Substitutions in a nanobody against Aliivibrio fischeri pyrimidine/purine nucleoside phosphorylase

Target phosphorylase: MLTVNSYFEDKVKSIGFEQNSNAISVGVMLPGNYTFGTAAAEKMSVITGALTIKRSTDADWVTFSSGEDFSVEGNSSFEVKVEIETAYLCEYL

Starting nanobody (VHH): QLQLVESGGGLVQAGGSMRLSCAASRNIGDYFVGWHRQAPGKQRELVAKILFGAANYADSVKGRFTISRDNTKNTVYLQMNSLKVEDTAVYYCAAQRLHDLTTYWGQGTQVTVSS

The predicted pose of the binder on its target:
């Protein structure tokens, strides 16, 4: 079953699915600033574009570009700055 | 605002089975939904969670408990088999919309496992 997710007045949309008992989503963020909560730990991979993020444990903003990934702890949040349309993969751990 | 109502708890003998239900006031397909429990004198702990159909379990319940969902009824279930006295607790349903900052909790349902 595919689940369509939408956030921030449709500025962020994703499709969620299960693969081999793993929860995964693939999505796109339009330019903007967002705050994401995390119920579970997540691994975020940038497919095209870039995400500039700050997690609760980060001292400063960090930018991840195409081919790079980062992790966020569960029961937490992270802030995201997006300058160009960015596609990503999210694995829920 | 999302409302969650747990049901299905009660008294059961060790080795028995019980199914808990968590009825949501609206569609929760894009929510992390979890069952937590709090035994007397202990901290609340996550027992099972489900997102998109992917289920995960605490080690203490693997192979005995199964979480599932019925999106046509906006309901998440916890099937508890091979119950032990140690499973005695108040069981809470919790839901958090994916990437939201708010967690919604039910009022809890008591499960008591007698020897």
């Amino acid at each position: 079953m595919l689940t369509v997710n939408s956030y921030f007045e449709d500025k962020v949309k994703s499709i969620g699915f299960e693969q081999n008992s793993n929860a995964i989503s693939v999505g796109v963020m339009l330019p903007g600033n967002y705050t994401f909560g995390t119920a579970a730990a997540e691994k975020m991979s940038v497919i095209t574009g870039a995400l500039t993020i700050k997690r609760s444990t980060d001292a400063d903003w960090v930018t991840f570009s195409s081919g790079e990934d980062f992790s966020v702890e569960g029961n937490s949040s992270f802030e995201v700055k997006v300058e160009i349309e960015t596609a990503y993969l999210c694995e829920y751990l | 605002q999302l409302q969650l109502v747990e049901s299905g708890g009660g008294l059961v003998q060790a080795g028995g089975s019980m199914r808990l239900s968590c009825a949501a006031s609206r569609n929760i397909g894009d929510y992390f939904v979890g069952w937590h429990r709090q035994a007397p004198g202990k901290q609340r702990e996550l027992v099972a969670k489900i997102l998109f159909g992917a289920a995960n379990y605490a080690d203490s319940v693997k192979g005995r408990f199964t979480i599932s969902r019925d999106n046509t009824k906006n309901t998440v279930y916890l099937q508890m088999n091979s119950l032990k006295v140690e499973d005695t607790a108040v069981y809470y349903c919790a839901a958090q919309r994916l990437h939201d900052l708010t967690t919604y909790w039910g009022q809890g349902t008591q499960v008591t496992v007698s020897s």

The site consisted mainly of target strands and a loop carrying Ala39 and Ala40. In the starting binder, Phe32 of CDR1 lay against that loop, Leu51, Phe52 and Ala54 of CDR2 gathered around target Ala23, and Leu98 and His99 of CDR3 reached target Tyr7, Phe36 and Gly37. All three CDRs touched target Tyr92.

Residues are numbered sequentially along each chain, not by an antibody scheme, and all substitutions were in the binder. The structures were computed rather than measured, so every effect on binding should be read as a prediction.

1. A design combining L51I, F52R and A54V was predicted to bind more weakly than the start. The original CDR2 residues all touched target Ala23, and Phe52 also covered target Gly16, Phe17 and Ile24. The variant could not be placed reliably. A charge on this largely nonpolar patch may have been costly, but the three effects could not be separated.

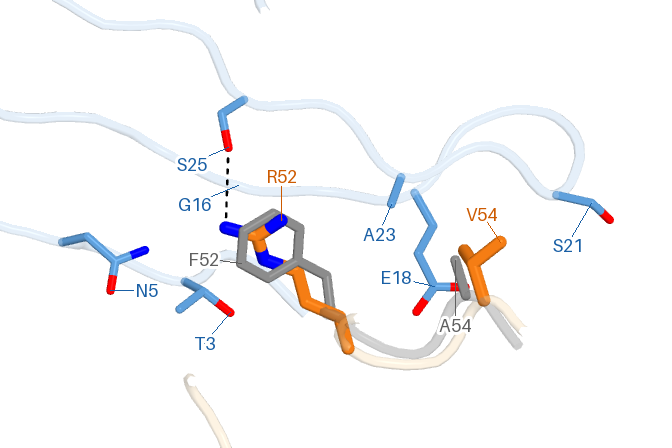
F52R and A54V, with old side chains in gray, new ones in orange, and target residues including Gly16, Glu18 and Ala23 in blue. Each close-up shows one of several predicted models, with close polar atoms joined by dashes; the text follows the consensus of the predictions, so the two can differ.

2. A54Y alone also weakened predicted binding. The binder's Ala54 had fitted against target Glu18, Asn22 and Ala23. No dependable pose emerged with tyrosine, whose ring may have been too large for a space that suited a methyl group.

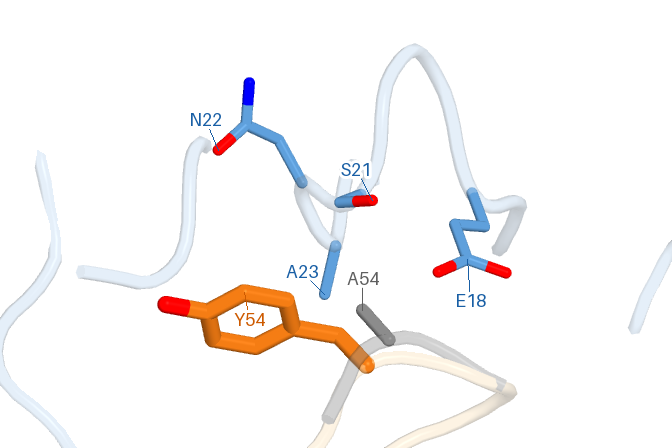
A54Y beside target Glu18, Ser21, Asn22 and Ala23.

3. With G29A, R97D and L98G, the nanobody was predicted to bind far more weakly. Binder Gly29 and Arg97 had only grazed the target, whereas Leu98 had rested on target Tyr7 and Tyr92. Removing that leucine side chain and reversing the neighboring charge were both plausible costs, although the variant's placement was uncertain and neither change was isolated.

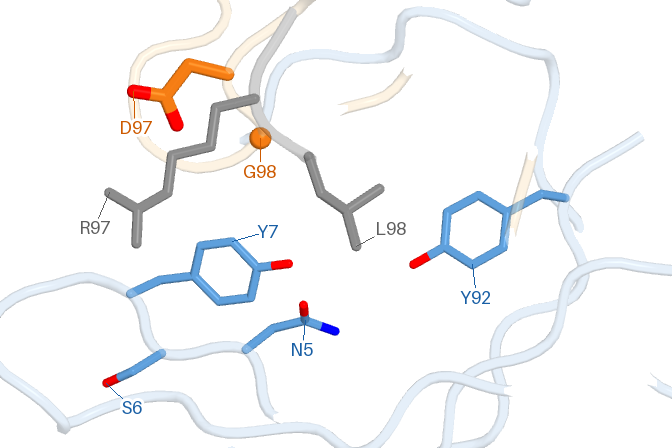
L98G and R97D, laid onto the earlier design's pose, near target Ser6, Tyr7 and Tyr92.

4. The L51V design was predicted to bind more weakly than the running best. Leu51 in CDR2 had bridged target Ala23 and Tyr92. Valine is shorter and branches closer to the backbone, so it may have filled that space less well, but its contacts could not be assigned with confidence.

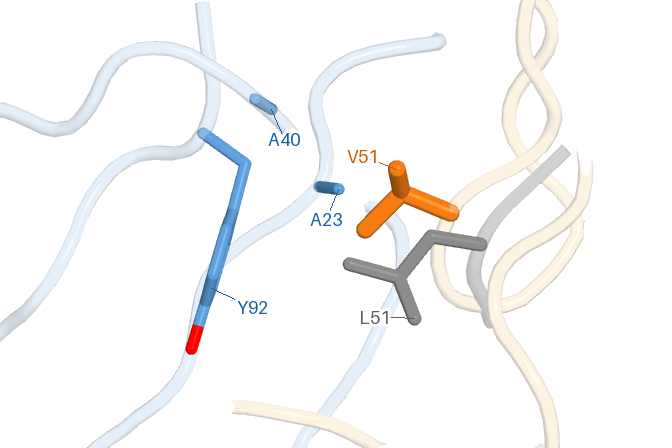
L51V with target Ala23, Ala40 and Tyr92.

5. Together, V33M, A55P and T103E left predicted binding about the same and were not retained. None of these positions made steady contact with the target before or after. Binder His99 lost its hydrogen bond to target Glu42 and its contact with target Tyr92, suggesting that neither was essential.

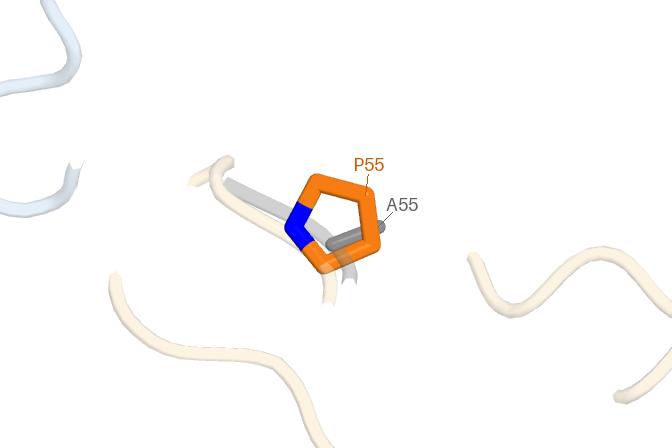
A55P in the binder, with no target residue close enough to be drawn.

6. L101I made no appreciable difference to predicted binding, and the start remained the running best. Leu101 in CDR3 had lain against target Gly37, while isoleucine only brushed Gly37 and Ser77. Binder Arg97 gained contact with target Tyr7, as binder Ala54 lost target Glu18 and binder His99 lost target Glu42 and Tyr92. Close packing at position 101 appeared dispensable.

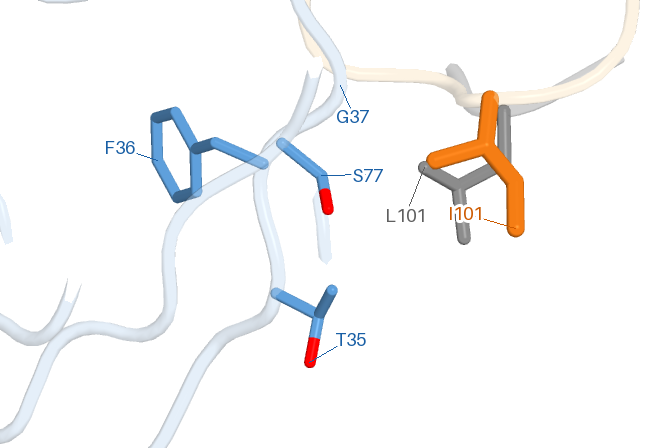
L101I near target Thr35, Phe36, Gly37 and Ser77.

7. The H99F design was predicted to bind about as tightly as the running best and was not carried forward. Both CDR3 residues touched target Phe36 and formed a backbone-to-backbone hydrogen bond with Gly37. Phenylalanine gave up target Tyr92 and the Glu42 bond but met target Tyr7, as did binder Arg97. The gains and losses may have balanced.

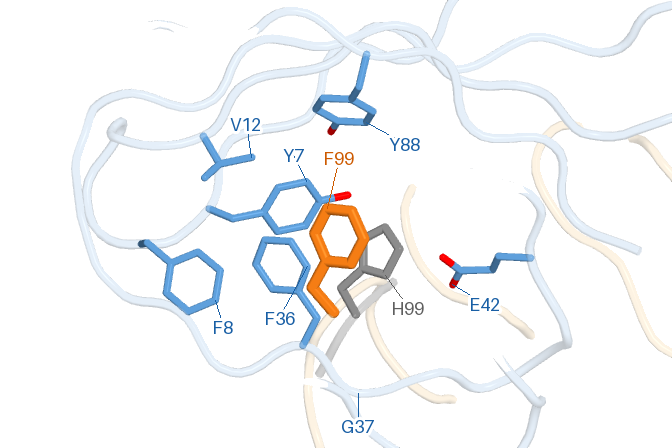
H99F among target Tyr7, Phe36, Gly37 and Glu42.

8. Predicted binding became weaker with F52L. The binder's Phe52 ring had spanned target Thr3, Gly16, Phe17, Ala23, Ile24 and Tyr92, and the leucine variant had no reliable pose. Hydrophobicity alone seemed insufficient, perhaps because a flat ring better covers the strand surface left open by a glycine.

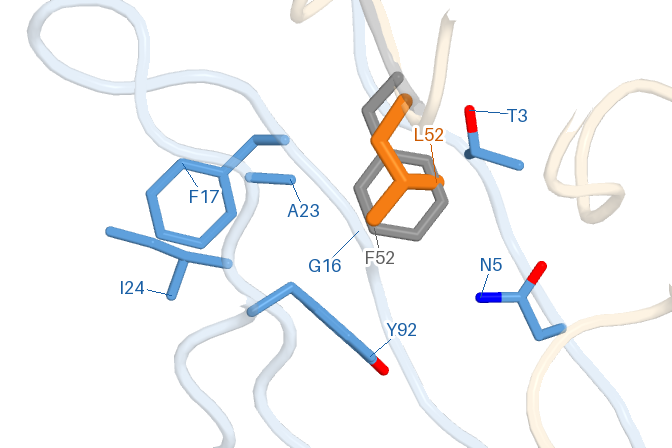
F52L against target Gly16, Phe17, Ala23 and Tyr92.

9. With N56R, the nanobody was predicted to bind more tightly, and this design became the running best. Asn56 in CDR2 had made no steady target contact, whereas arginine formed hydrogen bonds to target Asn22 and the backbone of Ser21. Its longer reach probably explained the gain, since the contact shifts elsewhere matched those of design 6, where they brought no net benefit.

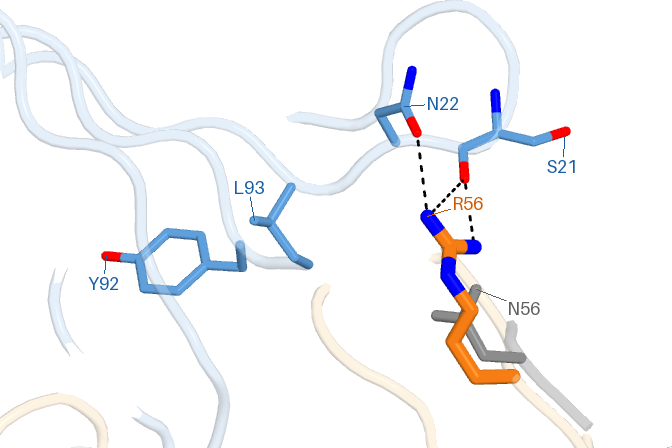
N56R with target Ser21, Asn22, Tyr92 and Leu93.

10. F52G, made on the Arg56 background, gave a design predicted to bind far more weakly. Glycine removed the entire side chain that had covered target Thr3, Gly16, Phe17, Ala23 and Tyr92, and no trustworthy pose remained. Lost packing was the likely cause, possibly compounded by a more flexible CDR2.

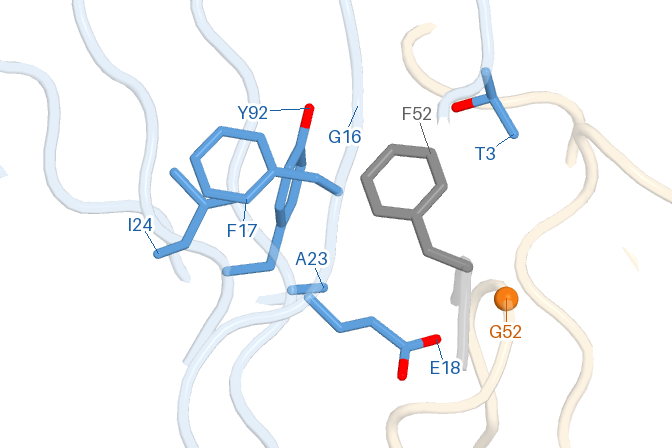
F52G beside target Thr3, Gly16, Phe17, Ala23 and Tyr92.

11. Much weaker binding was predicted for L51I, R97L and D100N together. Binder Leu51 had contacted target Ala23 and Tyr92, binder Arg97 had bonded to the target Ser6 backbone and leaned on Tyr7, and binder Asp100 had scarcely reached target Gly37. A leucine side chain cannot supply arginine's hydrogen bond, but the new contacts were uncertain and no single substitution could be blamed.

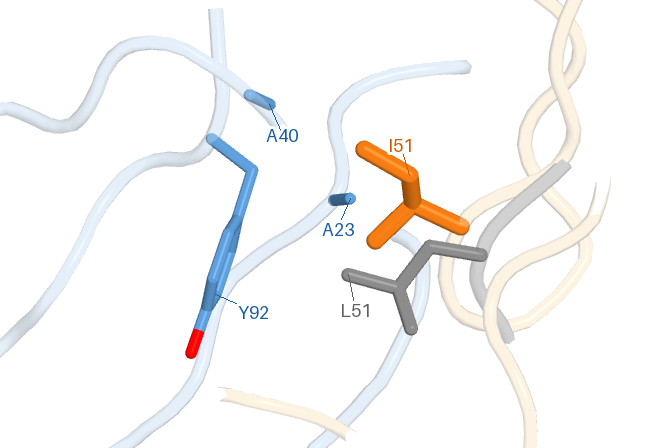
L51I near target Ala23, Ala40 and Tyr92.

12. The design carrying G29R, L51V and F52Y was predicted to bind more weakly. Arg29 reached target Met1 and Thr3, Val51 kept leucine's partners, and Tyr52 gained a hydrogen bond to target Asn5 but lost target Tyr92. Elsewhere, binder Lys49, Leu98 and His99 gained hydrogen bonds, while binder Asp30, Phe32 and Arg97 lost packing against target Asn5, Tyr92 and Tyr7, respectively. The added bonds apparently did not compensate. Because L51V had been unfavorable alone, the effect of Tyr52 remained unresolved.

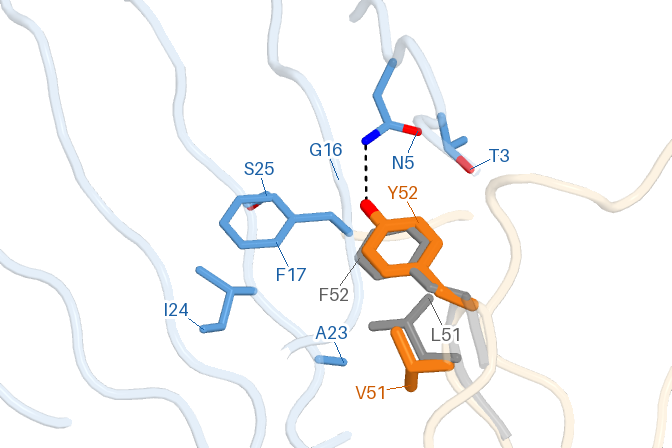
F52Y and L51V with target Thr3, Asn5, Gly16, Phe17 and Ala23.

13. Combining F52L, R56Y and L98V sharply weakened predicted binding. The substitutions removed the binder's ring over target Gly16 and Phe17, replaced the arginine bonded to target Ser21 and Asn22, and shortened the side chain against target Tyr7 and Tyr92. The variant's position was unclear. F52L had already been unfavorable alone, and the other changes may have added to its cost.

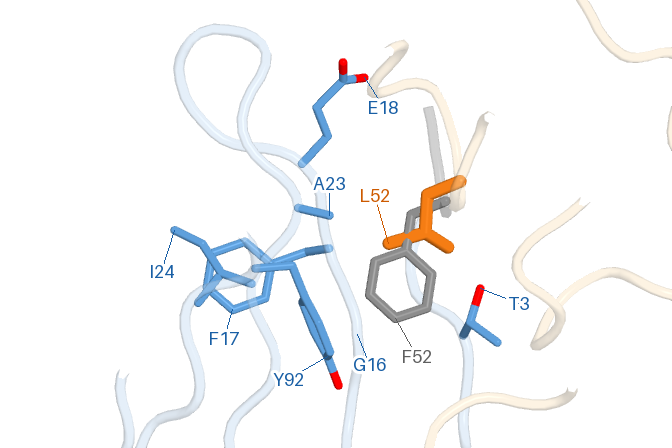
F52L near target Gly16, Phe17, Glu18 and Ala23.

14. A design with F52A, Q96I and D100S was likewise predicted to bind far more weakly. Binder Gln96 had touched target Ala39, and binder Asp100 had been marginal to the interface. No convincing pose was obtained. Given the single substitutions at position 52, loss of the phenyl ring was the most plausible contributor, although it was not isolated here.

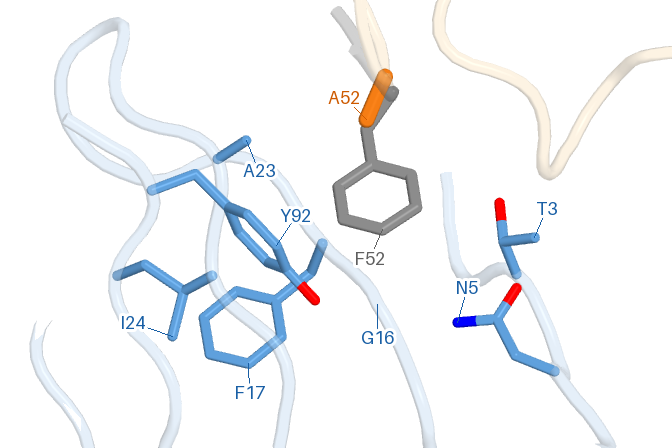
F52A with target Gly16, Phe17, Ala23, Ile24 and Tyr92.

15. H99Y yielded a design predicted to bind more tightly, which became the running best. Tyrosine preserved histidine's contacts with target Tyr7 and Phe36 and the backbone bond to Gly37, while adding contact with target Phe8 and a hydrogen bond to Tyr88. Phenylalanine had been neutral on the earlier background, which pointed to the hydroxyl as the useful feature.

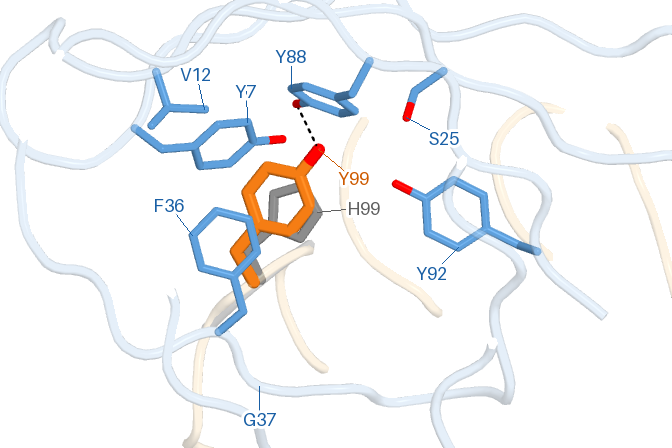
H99Y among target Tyr7, Phe36, Gly37 and Tyr88.

16. Tighter binding was predicted for F32W, D100S and L101T, and all three were carried forward. Trp32 retained phenylalanine's contacts with target Ala39, Ala40 and Tyr92, and binder Lys49 gained a hydrogen bond to the Ala39 backbone. Binder Ser100 remained peripheral, while Thr101 only skimmed target Thr35, where leucine had packed. The larger ring may have covered the alanine loop more fully, but the gain belonged to the set.

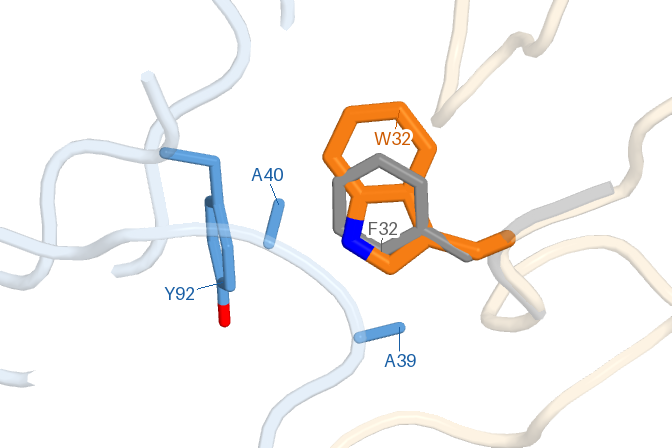
F32W against target Ala39, Ala40 and Tyr92.

17. The D30S design was predicted to bind more weakly than this new running best. Asp30 in CDR1 had touched target Asn5 and formed a hydrogen bond to Tyr7. Serine stayed against Asn5 and bonded to it instead. Binder Tyr99 also lost target Phe8, although binder Phe52 gained target Ile24. The longer, charged aspartate was probably better suited to accepting a bond from the Tyr7 hydroxyl.

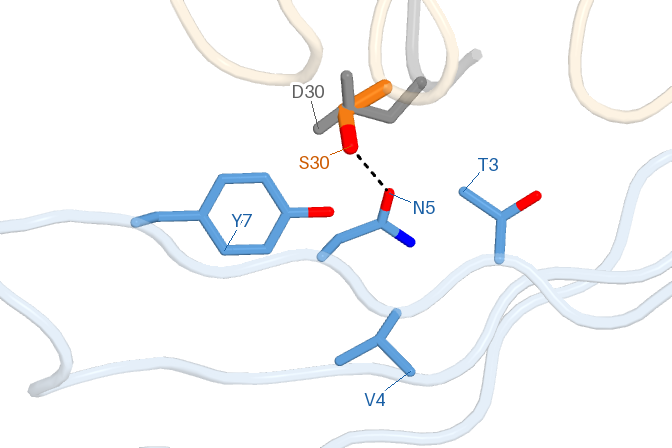
D30S beside target Thr3, Val4, Asn5 and Tyr7.

18. With R97Y, the nanobody was predicted to bind far more weakly. Tyrosine kept the CDR3 contact with target Tyr7 but lost arginine's bond to the Ser6 backbone. Binder Trp32 also lost target Ala39 and Tyr92, and binder Lys49 lost its bond to Ala39. New contacts from binder Phe52 and Tyr99 to target Tyr92, and from Phe52 to target Ile24, did not compensate. The rigid ring may have shifted how the whole nanobody sat.

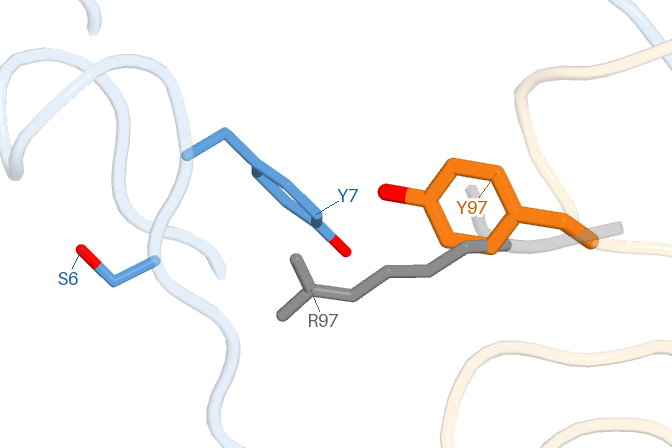
R97Y with target Ser6 and Tyr7.

Design 16 was the best overall. It carried F32W, N56R, H99Y, D100S and L101T, had a confidently modeled interface, and was predicted to bind far more tightly than the start.

Final nanobody: QLQLVESGGGLVQAGGSMRLSCAASRNIGDYWVGWHRQAPGKQRELVAKILFGAARYADSVKGRFTISRDNTKNTVYLQMNSLKVEDTAVYYCAAQRLYSTTTYWGQGTQVTVSS

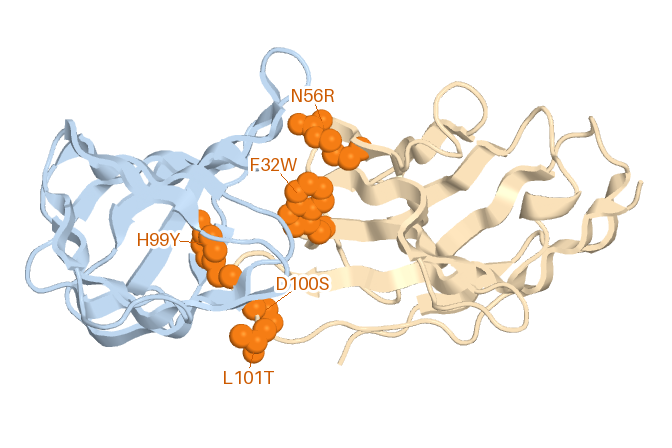
The whole final complex, with the target in pale blue, the binder in pale orange and the side chains that differ from the start as orange spheres.

Against this target, the predictions favored nonpolar packing bordered by polar side chains long enough to reach their partners. In CDR2, this meant Leu51 across target Ala23 and Tyr92, the Phe52 ring over target Gly16, Phe17 and Ala23, a small Ala54, and Arg56 bonding to target Ser21 and Asn22. In CDR3, it meant Arg97 reaching the target Ser6 backbone and Tyr99 joining target Tyr7, Phe8 and Phe36 while bonding to Gly37 and Tyr88. Binder Leu98 lay against target Tyr7 and Tyr92, although it was never varied alone. In CDR1, Asp30 was favored beside target Tyr7, as was Trp32 on the alanine loop when accompanied by Ser100 and Thr101.

The predictions disfavored removing the ring at binder position 52, shortening Leu51 or Asp30, and placing tyrosine at 54 or 97. Positions with little or no target contact, including 33, 55, 101 and 103, tolerated the substitutions tried. Added hydrogen bonds were associated with tighter predicted binding when the main packing contacts were preserved.